The target is a bacterial protein of the SRPBCC family, possibly a single domain of it. Its site brings together a helix, strand residues and neighbouring loops.

Target sequence: MTTVYFSKVLNAPLPQVWEVVSDFGSLPTWFPFVTASELTPAGASHQVGAVRTNQIDNGTEVVEKLTELSDRHHRISYDVIGGDAPVRDYSATLTVYEVSDTATCFVTWTASFDAVGDAESIAAWVRNGIFRDCLAALEEALLPTAEMS

Starting minibinder, 66 residues: SKLSPEERAEAERQIEEFKEQVKHLPPGQRKFQKDIFYSQVLKGDDPEIREFVNKRFDEIVNLPLQ

Predicted structure:
């Protein structure tokens, strides 16, 4: 069994971050490599048991099931249940904490899984390619647009 | 320009190791693992080595399943 942990302080207030990450169908808005995400049932963005089928920009897909959503604790958990990712028994949890001294938040993201292939490189992809890069993209998407447009 | 004999030998070992790891997987899973390898394992390597290895990995991704 492989475990991954990543955390980051986002320069964005908790309500803005939580609104995005708690929407199970929102991946295309903050995962740069997800081109589409379809919910089953349609529109079930906040329903435990909902399934998202994510299209990846390399032509592959990843199918995930929402297993926990707590607005009180700002925590969301999900499993990979199908598709092309080289993992088995993959479960993940993302939690958002308010940093009370600032208008920022602290996000933790964990996963556990069995790697199908080289565990070290697959864990690096989960930590860097997903957790680190997608939180950086989310932070960027929530910042005000300056002179660029 | 061209890889040294030592660089080519190491690249060929990586290519064969990748092939053995993925040859029984469906093409979608091979493609996913190729992209992981390229982004996480090859990230710091010389660009010529990265392109040589990645091109050979594309050939492996497209081999028949069986």
């Amino acid at each position: 069994m492989t475990t991954v942990y990543f955390s980051k302080v986002l320069n964005a207030p908790l309500p803005q971050v939580w609104e995005v990450v708690s929407d199970f169908g929102s991946l295309p808005t903050w995962f740069p490599f997800v081109t589409a995400s379809e919910l089953t049932p349609a529109g079930a963005s906040h329903q435990v048991g909902a399934v998202r089928t994510n299209q990846i920009d390399n032509g592959t897909e990843v199918v995930e099931k929402l297993t926990e959503l707590s607005d009180r604790h700002h925590r969301i958990s999900y499993d990979v249940i199908g598709g092309d990712a080289p993992v088995r028994d993959y479960s993940a949890t993302l939690t958002v904490y308010e940093v009370s001294d600032t208008a920022t938040c602290f996000v933790t993201w964990t996963a556990s899984f069995d790697a199908v292939g080289d565990a070290e490189s697959i864990a690096a992809w989960v930590r860097n390619g997903i957790f680190r890069d997608c939180l950086a993209a989310l932070e960027e998407a929530l910042l005000p647009t300056a002179e660029m447009s | 320009s061209k890889l040294s004999p030592e660089e080519r030998a190491e690249a060929e070992r990586q290519i064969e190791e990748f092939k053995e790891q993925v040859k029984h997987l469906p093409p979608g899973q091979r493609k996913f693992q190729k992209d992981i390898f390229y982004s996480q394992v090859l990230k710091g390597d010389d660009p010529e080595i990265r392109e040589f290895v990645n091109k050979r990995f594309d050939e492996i991704v497209n081999l028949p399943l069986q």

The binder met the site mainly through its second helix, which ran from target T60 and P86 toward W125 and N128. All structures and outcomes here were computed, and none was checked by experiment. Every substitution was in the binder, and each design was built on and compared with the best design so far.

The first design made Q33->M in the second helix, where the glutamine had rested on target P86 and hydrogen-bonded to the backbone of V116. This was expected to help, and it was kept. Methionine gave up the bond but reached target I122 as well as P86, probably a better match for that nonpolar patch. Binder Q21 also gained a hydrogen bond to the target's D118 backbone.

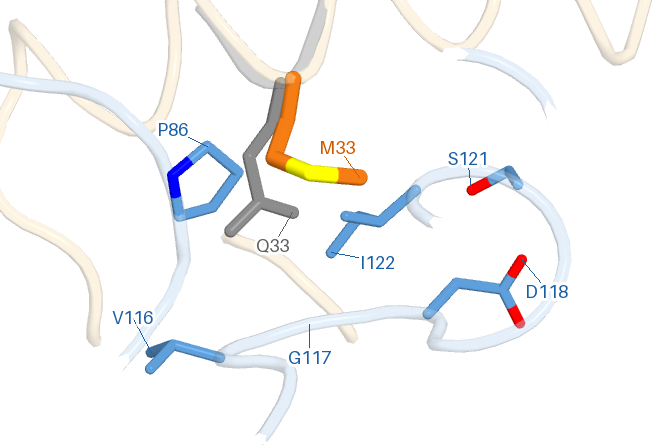
Q33->M near target P86, V116 and I122, with the old side chain gray, the new one orange and target residues blue. In every panel, a dashed line is a polar contact in that particular model; a bond that most other predictions lack is treated as absent in the text.

Next came G28->N, D35->L, I36->E and Q40->S. G28 had grazed target T60 and D84, D35 had bonded to N58, I36 had lain against P86, S121, I122 and W125, and Q40 had touched A124 and W125 while bonding to N128. The set was expected to hurt badly and was dropped. No reliable binding pose emerged. A charge in the nonpolar seat of I36 is a plausible cause, though it was not tested alone.

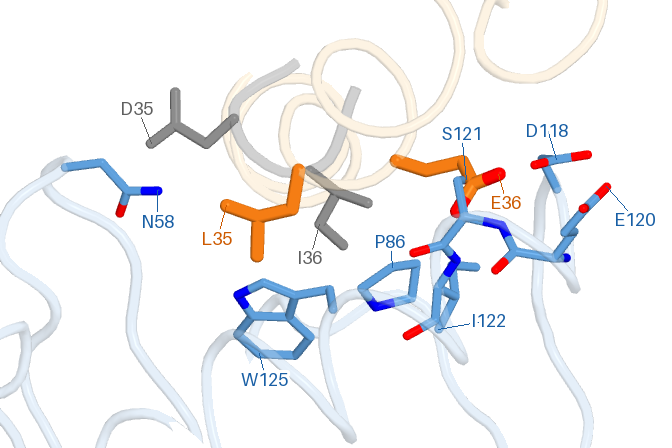
I36->E and D35->L overlaid on the earlier pose, near target N58, P86, I122 and W125.

K31->N replaced a lysine that leaned on target T60. The change was expected to hurt, so lysine stayed. Asparagine only brushed target N58 and T60, suggesting that a short polar side chain offered too little hydrocarbon to cover the threonine.

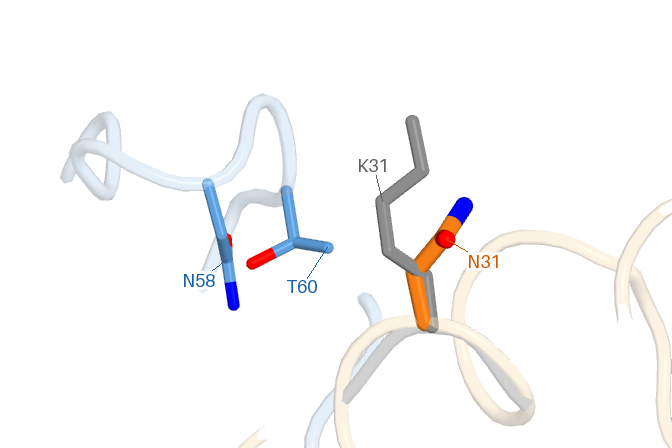
K31->N beside target N58 and T60.

K43->D reversed the charge of a loop residue that then had no lasting target contact. It was expected to hurt and was discarded. Aspartate found no partner either, but binder Q40 traded its hydrogen bond to target N128 for one to the S121 backbone. The effect may therefore have been indirect.

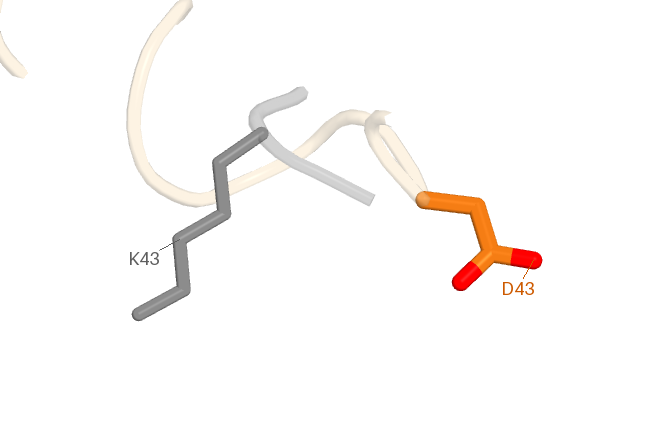
K43->D with the old binder overlaid on the new pose and no target residue close enough to draw.

Q21->N and K31->V were tried together. Q21, in the first helix, had touched target D118 and bonded to its backbone, while K31 had rested on T60. The pair was expected to help and became the best design so far. Asparagine preserved the contacts at 21, and valine lay against both target N58 and T60. That wider packing may have mattered, but neither substitution was isolated.

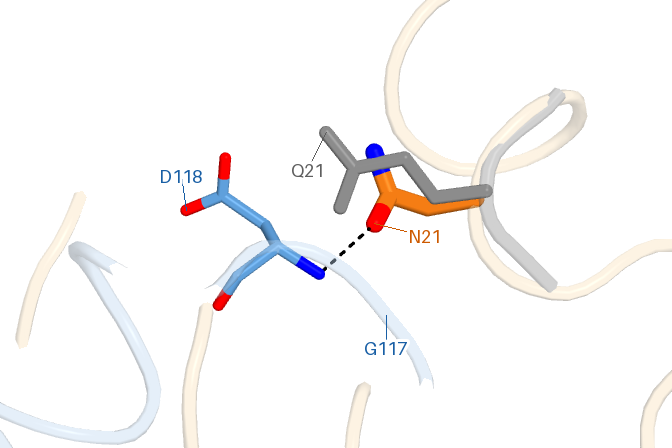
Q21->N beside target G117 and D118.

Another design combined F32->V, I36->K, Q40->V and V41->L. F32 had nestled among target T60, V62, D84, A85, P86 and W125. I36 had adjoined it on P86, I122 and W125, Q40 had bonded to N128, and V41 had skimmed S121. These changes were expected to hurt severely, and none was retained. The binder could not be placed with confidence, perhaps because its nonpolar centre had lost a ring and gained a charge.

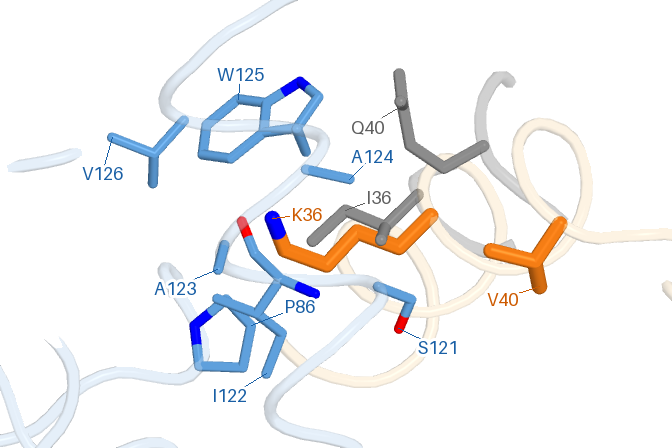
Q40->V and I36->K overlaid on the earlier pose, near target P86, I122, A124 and W125.

Q29->R and I36->Q followed. Q29 had touched target D84 and bonded to the A85 backbone, and I36 had covered the patch around I122 and W125. The pair was expected to hurt a great deal and was abandoned. Again there was no dependable pose. Even an uncharged polar residue may suit position 36 poorly, although the arginine could share the blame.

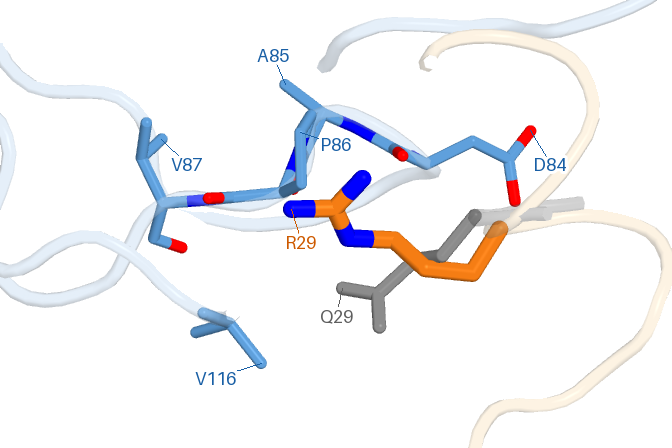
Q29->R overlaid on the earlier pose, near target D84, A85 and P86.

V41->R lengthened a side chain that had only skimmed target S121. It was expected to make little difference, and valine remained. Arginine formed a salt bridge with target D118 and a hydrogen bond to S121. Such bonds may barely repay the cost of shedding water and ordering a flexible side chain.

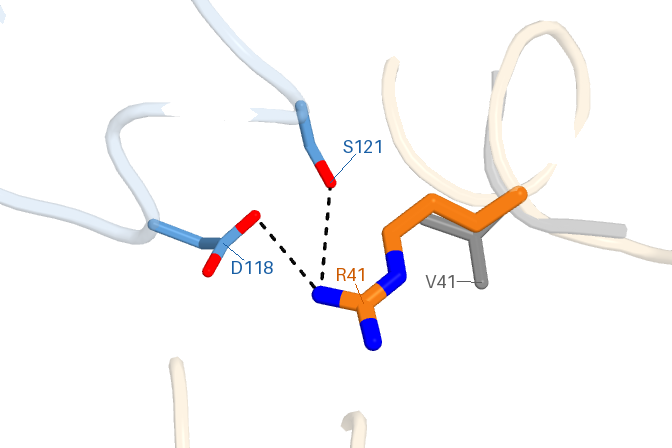
V41->R beside target D118 and S121.

V41->A shortened the same valine at the edge of target S121. This was expected to hurt and was set aside. Alanine made no stable contact, binder I36 slipped off target P86 and I122, and binder N21 lost its bond to the D118 backbone. Some bulk at 41 apparently helped to seat the helix.

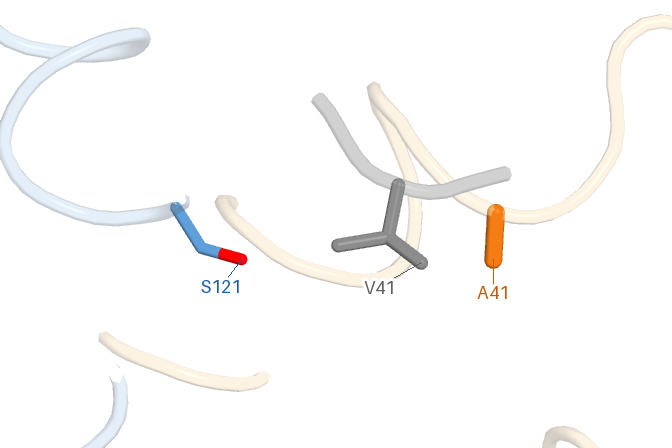
V41->A beside target S121.

L25->F and V31->I enlarged two nonpolar residues, the loop leucine on target V116 and the valine on N58 and T60. Together they were expected to hurt heavily, so both were reverted. Each kept its partners, but binder N21 came away from target D118. Extra bulk may have displaced the first helix, though the contacts do not show which change was responsible.

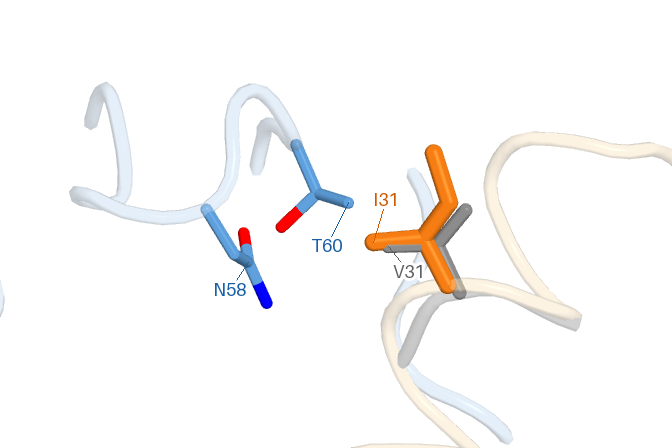
V31->I beside target N58 and T60.

Q29->W, F32->Q, Q40->R and K43->L made up the next design. Q29 had bonded to the target's A85 backbone, F32 had filled the space between T60, P86 and W125, Q40 had bonded to N128, and K43 had sat near the like-charged R132. The combination was expected to hurt greatly and went no further. It yielded no trustworthy pose. Losing the aromatic ring at 32 was one likely contributor.

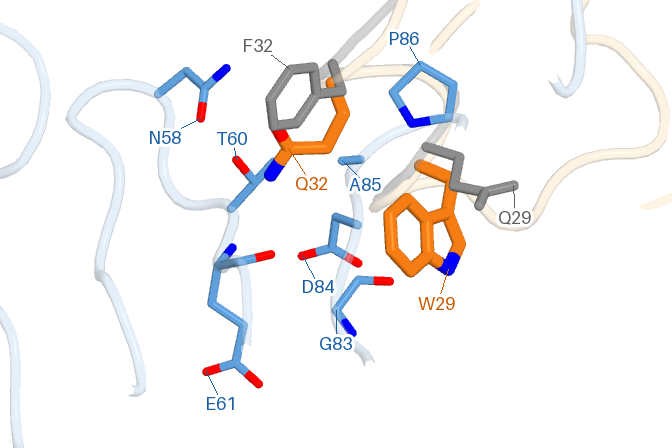
Q29->W and F32->Q overlaid on the earlier pose, near target T60, D84, A85 and P86.

Q29->H, F32->W, D35->K and Q40->Y altered the same face. The old residues had respectively engaged target D84 and A85, the pocket beside W125, N58, and the A124 to N128 stretch. This set was expected to hurt sharply and was not adopted. Yet histidine bonded to the target's D84 backbone, tryptophan reached I56, and lysine formed a salt bridge with D57. Meanwhile tyrosine hardly met the target, the bonds to target N58, N128 and D118 disappeared, and binder I36 left target P86. The larger side chains may have gained local contacts at the expense of the overall fit.

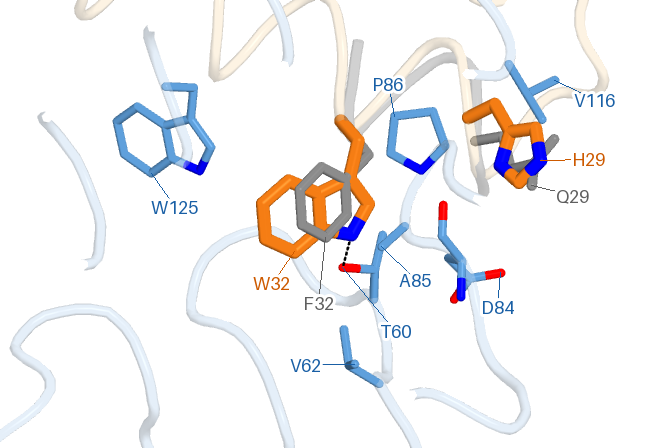
F32->W and Q29->H near target T60, V62, D84, P86 and W125.

F37->W, Q40->E, V41->R and D46->S were then combined. F37 had lain on target D118, Q40 on A124 and W125 with a bond to N128, and V41 just beside S121, while the loop residue D46 had no regular partner. The group was expected to help, and all four were carried forward. Glutamate preserved the glutamine's contacts, arginine paired with target D118, tryptophan only grazed D118, and serine stayed clear of the target. Since V41->R alone had been neutral, the gain presumably needed at least one of the others.

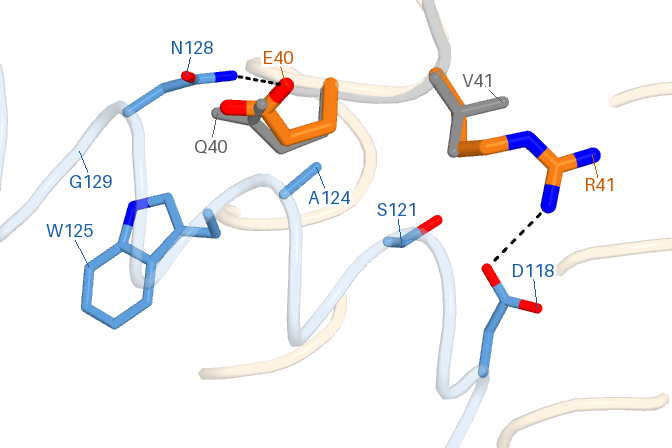
Q40->E and V41->R near target D118, S121, W125 and N128.

The following design carried L25->V, F32->M, E40->W and R41->H. L25 had covered target V116, F32 had filled its pocket, E40 had bonded to N128, and R41 had paired with D118. These were expected to hurt and were left behind. Valine drew back from target V116, methionine missed V62, tryptophan lost W125 and N128, and histidine made no salt bridge. Binder N21 also let go of target G117 and D118, so the cost may have been spread across the interface.

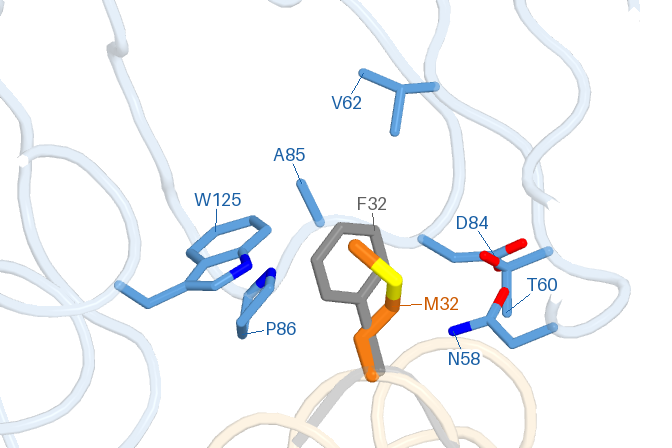
F32->M near target T60, V62, P86 and W125.

V31->R and D35->T changed neighbours on the second helix. V31 had touched target N58 and T60, and D35 had bonded to N58 while sitting close to the acidic D57. The pair was expected to help and became the best design so far. Arginine lay along target T60, and threonine kept the N58 bond without a negative charge. Relief of repulsion from target D57 is a reasonable explanation, but the two were not separated.

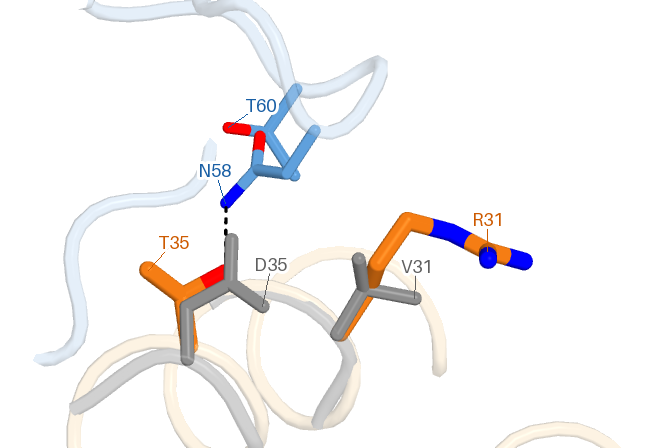
V31->R and D35->T beside target N58 and T60.

E16->A removed a charge from the first helix, at a position with no persistent target contact. It was expected neither to help nor to hurt, and glutamate stayed. Alanine also made no contact, consistent with a position outside the interface.

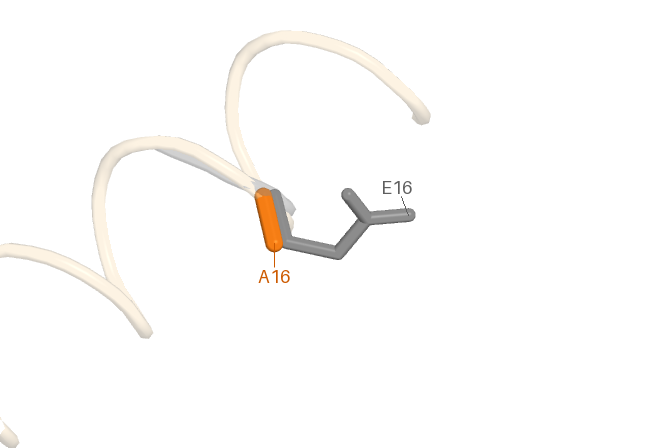
E16->A, with no target residue close enough to draw.

N21->D and L25->R introduced charges where N21 had rested on target G117 and D118, bonding to the latter's backbone, and L25 had covered V116. They were expected to hurt and were not kept. Aspartate held the bond but lost the packing. Arginine added a bond to the target's V116 backbone, while binder Q29 lost its own to target A85. An acid next to target D118, or a charge against V116, may have been unfavorable.

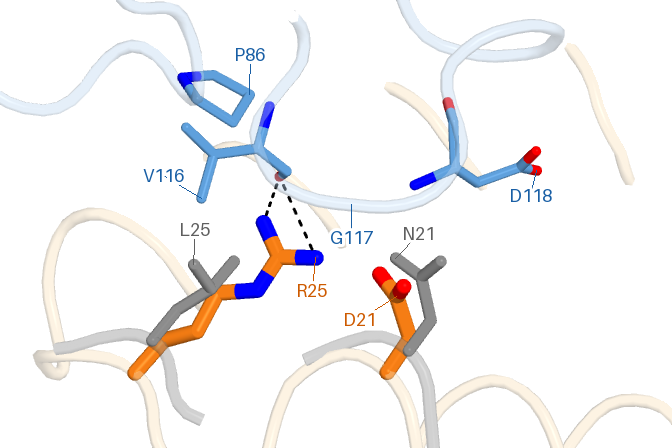
N21->D and L25->R near target V116, G117 and D118.

The best design overall was the one completed by V31->R and D35->T. It had a confidently modelled interface and was predicted to bind far better than the start, from which it differed by Q21->N, K31->R, Q33->M, D35->T, F37->W, Q40->E, V41->R and D46->S.

Final sequence: SKLSPEERAEAERQIEEFKENVKHLPPGQRRFMKTIWYSERLKGDSPEIREFVNKRFDEIVNLPLQ

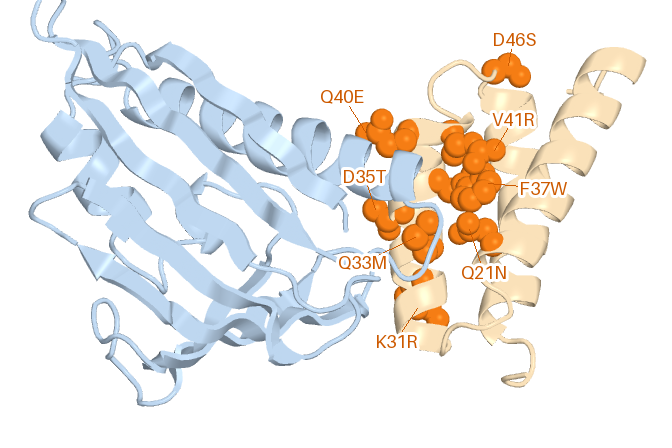
The whole final complex, with the target pale blue, the binder pale orange and side chains that differ from the start as orange spheres.

The predictions favored a nonpolar centre of binder F32, M33 and I36 over target P86, I122 and W125, with the phenylalanine also reaching T60 and V62. Beside it, they favored leucine at 25 on target V116 and a side chain at 31 able to pack against T60. The rim took polar residues: N21 and Q29 bonding to the target backbone at D118 and A85, an uncharged T35 bonding to N58, and glutamine or glutamate at 40 reaching N128. Arginine at 41 paired with target D118, though alone it offered no predicted gain.

The predictions disfavored asparagine at 31, alanine at 41 and aspartate at 43. Designs that replaced F32, put a polar residue at 36, altered L25 or placed an acid at 21 also fared worse, although those changes always came with others. New contacts were best judged by whether the existing packing and hydrogen bonds survived alongside them.